User: The target is the coenzyme Q biosynthesis protein Coq4 from Bacteroidota.

Target sequence: MKAFIFEQLYEVSKKPYQKYFKKNKPWTVTVKELVALPPNSLGAELYHFLTKNNFELQSKLESHDIYHVLTNIGTTVPEEISMQYFLWGNGKRSLYLFSVLTIGTIFYCSHFKRFLQEYKRGKRSSKFYQIDFQKLVHLPIHNIRTAFFIN

Starting binder: PLDDEDDAAARREAERSIRELVRRYREARRDGDRERATAAARIVMEYVKPQLAAYDDDGRPTVASIRRVARRFGLTRDFADDLEDVLRDYEAV

Backbone model:
């Protein structure tokens, strides 16, 4: 019940934050182009992620989905909180991020060990959250993880 | 053309990330970690390679082309030498 309410608040707040705070340039890479990429490439793994999670394939691609693919962090509410801890460790700073960290930890305090582990993993990773991964979709995902210390 | 200020902020963050990756490339080279050095070099080159083509009509990355791209990313002259080493290692693979 708390998880469901928090999930609804998170999803509702995510859209206004993106629209109000910053406009992201949409990717020019299409879903059709992702399908044609080599197996084990970043783009092939992104395609798998989108289909496994029933996301609309006609949606514009965005960097947040890449973070899930690179880090292997899933999309449940506690996993999205874990992602924000990872991004905090990786160097991301924003009011939205800290709001999710604070409120998320209060409602999911039993997951705090995992949250802290993801913070540490993000901290030891090279900064990548601002990289334009469209340029890299054809590369083997292993090369990208190796280069940025994402383990 | 959207918000130039947002583009400038994103460009500065990308510059910091590339600078960090080049630094880690140097660490990998010094430590003898060829797998990580090669991976870092590939990523740096894929990120900067289109810029080389956009600014240099020679068709190949020259030292001058590398230094022009380094200045565009706000890198110092010292980092231009780092990019030259990255390019050399990338081409050797």
């Amino acid at each position: 019940m708390k998880a469901f309410i928090f999930e609804q608040l998170y999803e509702v707040s995510k859209k206004p934050y993106q629209k109000y705070f910053k406009k992201n340039k949409p990717w020019t890479v299409t879903v059709k182009e992702l399908v044609a990429l080599p197996p084990n490439s970043l783009g092939a793994e992104l395609y798998h992620f989108l289909t496994k999670n029933n996301f609309e394939l006609q949606s514009k691609l965005e960097s947040h989905d890449i973070y899930h693919v690179l880090t292997n962090i899933g999309t449940t509410v506690p996993e999205e909180i874990s992602m924000q801890y990872f991004l905090w460790g990786n160097g991301k700073r924003s009011l939205y991020l800290f709001s999710v960290l604070t409120i998320g930890t209060i409602f999911y305090c039993s997951h705090f060990k995992r949250f802290l582990q993801e913070y540490k993993r993000g901290k030891r990773s090279s900064k990548f959250y601002q990289i334009d991964f469209q340029k890299l979709v054809h590369l083997p995902i292993h090369n990208i993880r190796t280069a940025f210390f994402i383990n | 053309p959207l918000d130039d200020e947002d583009d400038a902020a994103a460009r500065r963050e990308a510059e910091r990330s590339i600078r960090e990756l080049v630094r880690r490339y140097r660490e990998a080279r010094r430590d003898g970690d060829r797998e990580r050095a090669t991976a870092a070099a590939r990523i740096v080159m894929e990120y900067v390679k289109p810029q080389l083509a956009a600014y240099d009509d020679d068709g190949r990355p020259t030292v001058a082309s590398i230094r022009r791209v380094a200045r565009r990313f706000g890198l110092t002259r010292d980092f231009a030498d780092d990019l030259e080493d990255v390019l050399r290692d990338y081409e050797a693979v």

All structures and binding outcomes here are computed, not measured. The first step is Ser17Pro in the binder's first helix, where serine hydrogen-bonds to the backbone of target Lys127 and touches Ile131. What happens?

Reply: The modelled interaction is about the same. Proline still meets target Ile131 but loses the hydrogen bond, which may therefore contribute little. The starting design stays.

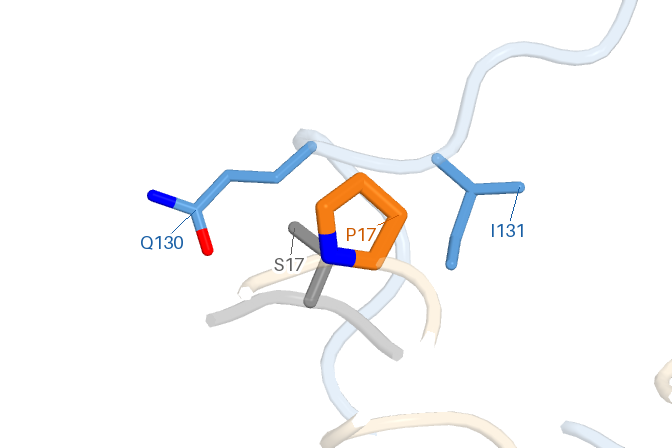
Ser17Pro near target Gln130 and Ile131, with the old binder overlaid on the new pose, the old side chain gray, the new one orange and target residues blue. Only one of the repeated predictions is pictured each time, with dashes for its possible hydrogen bonds; only those that persist from model to model count as bonds in the text.

User: What about Ser17Ala, replacing the same serine?

Reply: It is predicted to be harmless, but brings no gain and is not kept. Alanine also retains only the contact with target Ile131, again suggesting that the hydroxyl is dispensable.

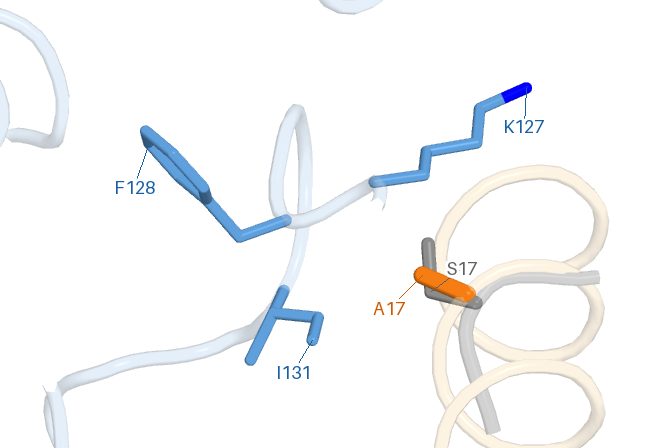
Ser17Ala beside target Lys127, Phe128 and Ile131.

User: In the binder's second helix, Tyr47 rests against target Ile131, Asp132 and Lys135. How does Tyr47Glu fare?

Reply: The modelled interaction gets weaker, so tyrosine stays. Glutamate gives up the ring's packing and puts a negative charge near target Asp132, probably causing repulsion. Contacts with target Tyr129 and Ala147 are lost elsewhere.

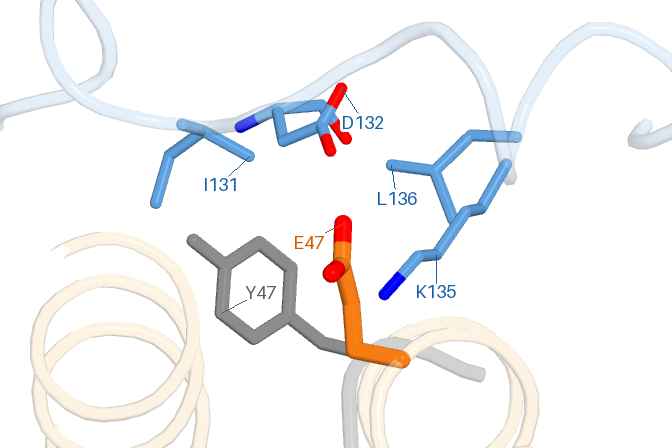
Tyr47Glu among target Ile131, Asp132, Lys135 and Leu136.

User: Binder Glu13 hydrogen-bonds to target Tyr129 and touches Gln130. What does Glu13Asp do?

Reply: The predicted effect is neutral, and it is not kept. The shorter aspartate makes no lasting target contact, so those interactions seem to matter little.

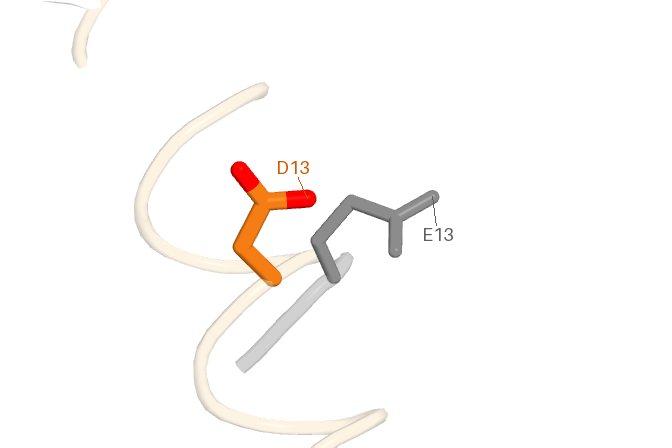
Glu13Asp, with the old binder overlaid on the new pose.

User: The next step pairs Leu21Phe with Glu46His. Leucine touches target Ala147 and Phe148, while glutamate lies against target Leu136, His138 and Leu139.

Reply: The pair is predicted to be very harmful and is dropped. The binder cannot be placed reliably, so there are no new contacts to interpret. Either ring might fit poorly, but their effects cannot be separated.

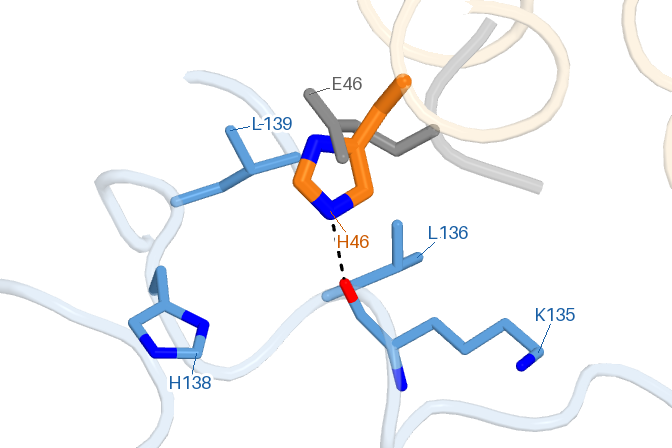
Glu46His with target Lys135, Leu136, His138 and Leu139.

User: And Asp31Ala with Ala40Tyr? Aspartate has no stable target contact, and alanine only grazes target Ala147.

Reply: The modelled interaction gets stronger, making this the best design so far. Tyr40 sits against target Ala147 and Phe148 and hydrogen-bonds to the Ala147 backbone, while Ala31 makes no lasting contact. The binder shifts: its Arg24 bonds to the target's Lys127 backbone and its Glu35 meets target Thr146, while its Glu13 and Ser17 lose their hydrogen bonds. Filling space at position 40 plausibly helps, though neither mutation is tested alone.

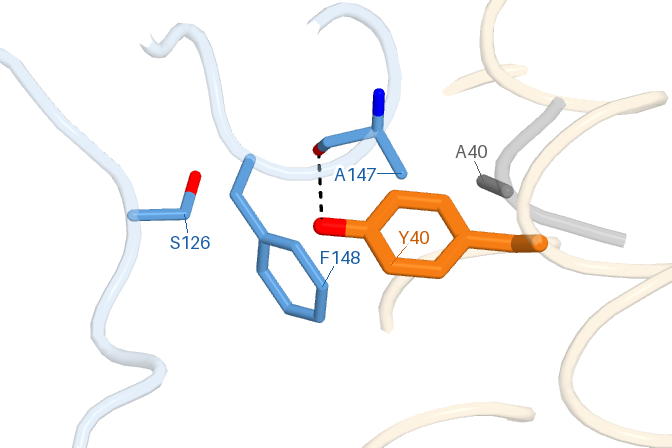
Ala40Tyr beside target Ser126, Ala147 and Phe148.

User: On that design come Ala8Leu and Arg42Leu. Alanine has no regular target partner, whereas arginine touches target Leu139 and Asn143, hydrogen-bonding to the latter.

Reply: The predicted effect is positive, and both carry forward. Leu42 touches the same two residues without the hydrogen bond, and position 8 stays unengaged. A nonpolar side chain may suit target Leu139 better than a charged one, but the gain belongs to the pair.

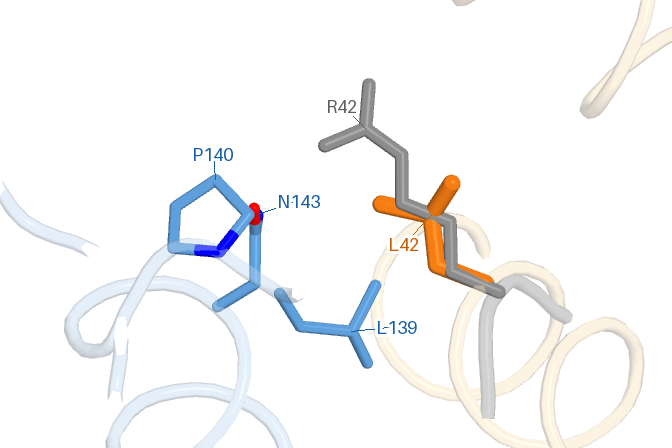
Arg42Leu near target Leu139, Pro140 and Asn143.

User: What if Leu42Thr replaces that leucine, together with Asp33Arg in a binder loop that brushes target Phe149?

Reply: The modelled interaction gets much weaker, and neither is kept. Arg33 still only brushes target Phe149, while Thr42 holds target Leu139 but loses Asn143. Threonine is smaller, more polar and less suited to helices, which may explain the loss, although the loop's charge reversal could contribute.

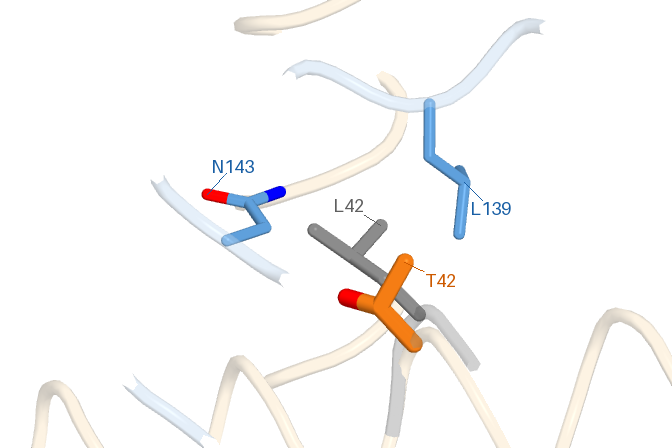
Leu42Thr with target Leu139 and Asn143.

User: How about Tyr40Met? Tyrosine contacts target Ala147 and Phe148 and bonds to the Ala147 backbone.

Reply: It is predicted to be helpful and gives the best design so far. Methionine keeps only the packing against target Ala147, so the contacts alone do not explain the gain. A flexible nonpolar chain may fit more easily, and the hydrogen bond appears unnecessary.

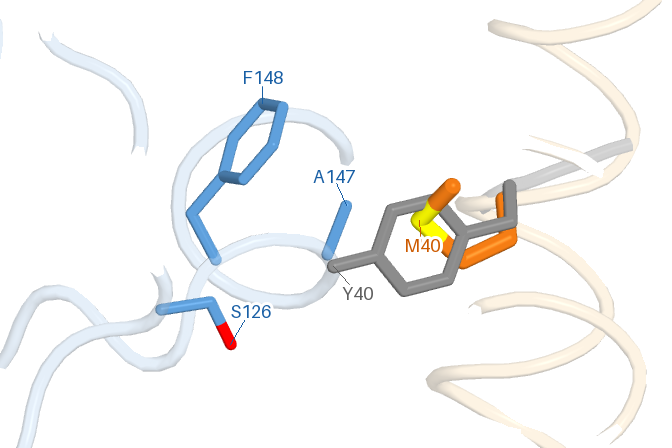
Tyr40Met beside target Ser126, Ala147 and Phe148.

User: Next are Arg24Asn and Glu91Ala. Arginine bonds to the backbone of target Lys127, while glutamate, in the binder's fourth helix, has no stable target contact.

Reply: The predicted effect is strongly negative, so both are discarded. Asn24 only skims target Ser126, Lys127 and Phe148, and position 91 remains unengaged. Despite some new packing elsewhere, the second helix loses contacts with target Thr146 and Asn143, along with the bond from binder Glu35 to target His142. The long arginine may help seat the binder, though this step does not isolate it.

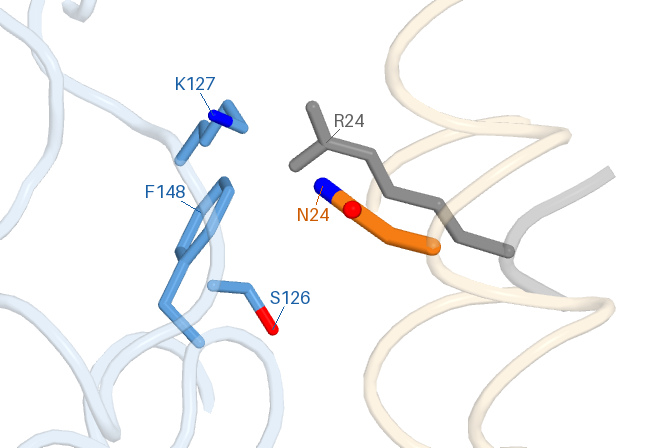
Arg24Asn near target Ser126, Lys127 and Phe148.

User: What if Arg24Asn instead accompanies Glu20Gln, whose glutamate has no lasting target contact?

Reply: This combination is predicted to be harmful and is dropped. Asn24 keeps the bond to the target's Lys127 backbone and touches Ser126, while Gln20 meets target Lys127 and Ile131. However, the second helix loses contacts with target His142, Asn143 and Thr146, which may outweigh those gains.

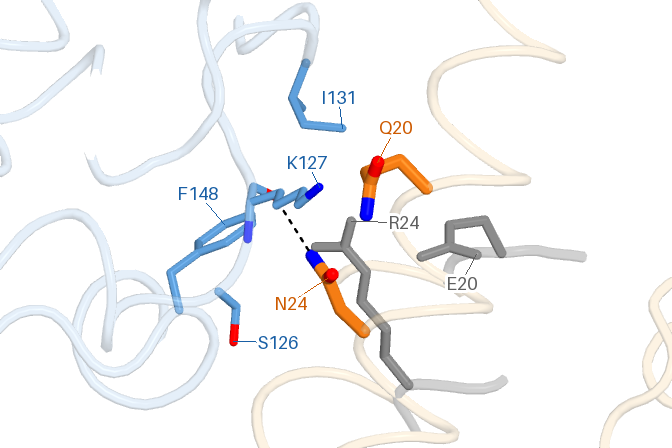
Arg24Asn and Glu20Gln among target Ser126, Lys127, Ile131 and Phe148.

User: And Arg24Asn with Ser17Gly? In the best design so far, that serine no longer holds a target contact.

Reply: The modelled interaction gets weaker, so neither stays. Gly17 grazes target Ile131, and Asn24 retains the backbone bond. The first helix gains packing while the second loses contacts with target His142 and Asn143, suggesting that preserving the Lys127 bond is not enough. Glycine may also loosen the helix.

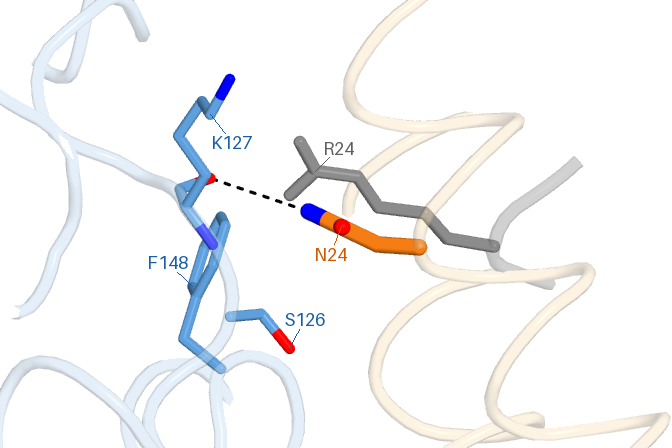
Arg24Asn beside target Ser126, Lys127 and Phe148.

User: What does Glu20Gln do alone, replacing that unengaged glutamate?

Reply: Its predicted effect is negative, and glutamate stays. Glutamine finds no stable partner either, and binder Leu21 gains contact with target Phe148, so the contacts do not explain the result. The earlier loss with this mutation therefore cannot be assigned solely to Arg24Asn.

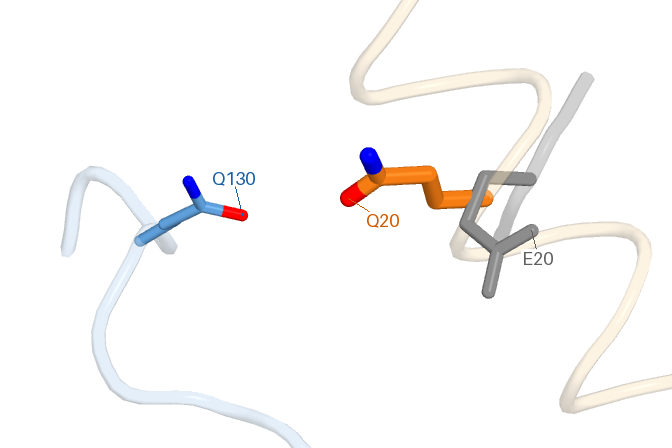
Glu20Gln near target Gln130.

User: Now Arg24Asn comes with Leu42Ile. Arginine holds the target's Lys127 backbone, and leucine touches target Leu139 and Asn143.

Reply: Together they are predicted to be harmful and are not kept. Asn24 makes only glancing contact with target Ser126 and Lys127. Ile42 keeps target Leu139 but loses Asn143, as threonine does, and new contacts from binder Leu21 and Ala39 apparently do not compensate. Branching near the backbone may suit position 42 poorly, though neither replacement is tested alone.

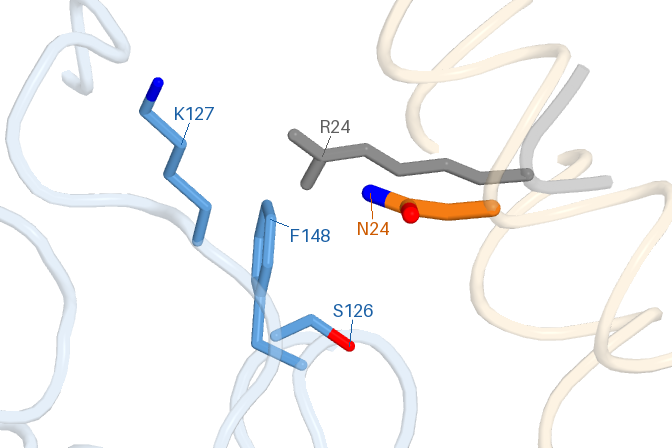
Arg24Asn with target Ser126, Lys127 and Phe148.

User: Binder Glu35 hydrogen-bonds to target His142 and leans on Thr146. What follows from Glu35Ala?

Reply: The modelled interaction gets weaker, so glutamate stays. Alanine cannot form the bond and hardly reaches target Thr146. The binder shifts, bringing its Tyr90 against target Pro140. Glu35 probably helps anchor the second helix, consistent with its bond disappearing in several Arg24Asn combinations.

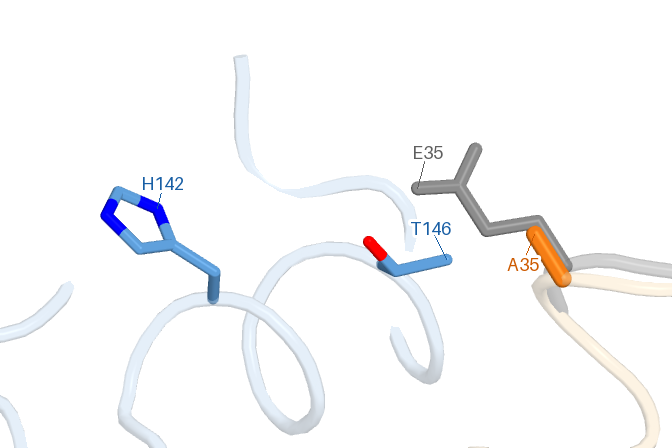
Glu35Ala beside target His142 and Thr146.

User: Which design is best overall?

Reply: It is the one from the Tyr40Met step, carrying Ala8Leu, Asp31Ala, Ala40Met and Arg42Leu relative to the start. Its modelled interaction is much stronger than the starting design's, and its interface is predicted with confidence.

Final binder: PLDDEDDLAARREAERSIRELVRRYREARRAGDRERATAMALIVMEYVKPQLAAYDDDGRPTVASIRRVARRFGLTRDFADDLEDVLRDYEAV

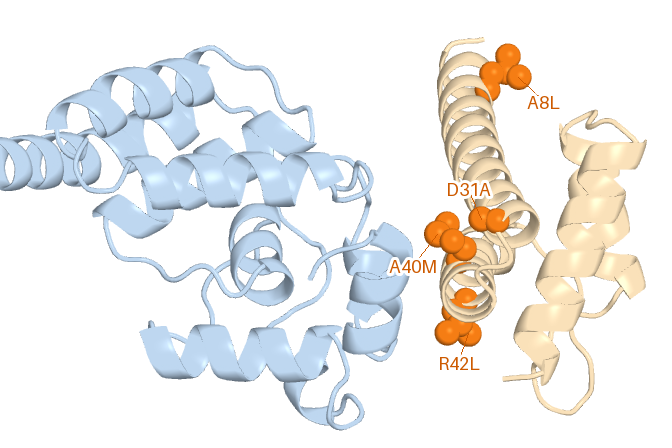
The final complex, with the target pale blue, the binder pale orange and side chains that differ from the start as orange spheres.

User: What does this target want from a binder?

Reply: The predictions favor an interface carried by the binder's second helix, with a nonpolar middle. Small Ala39 sits against target Asn143, Thr146 and Ala147, flexible Met40 against target Ala147, Leu42 against target Leu139 and Asn143, and Ile43 against target Leu136 and Phe148.

Around these, they favor hydrogen-bonding side chains: binder Glu35 for target His142, Glu46 for target His138, aromatic Tyr47 for the target's Asp132 backbone, and long Arg24 for its Lys127 backbone. Binder Arg36 adds packing against target Thr146, Ala147 and Phe149. Single mutations support the choices at 35, 40 and 47, while the others rest on paired mutations or contacts alone.

The predictions discourage negative charge at binder position 47, trimming Glu35 and replacing Glu20 with glutamine. Less certainly, they disfavor asparagine at 24, threonine or isoleucine at 42, and rings at 21 and 46 together. Keeping the second helix seated appears to matter more than adding contacts along the first.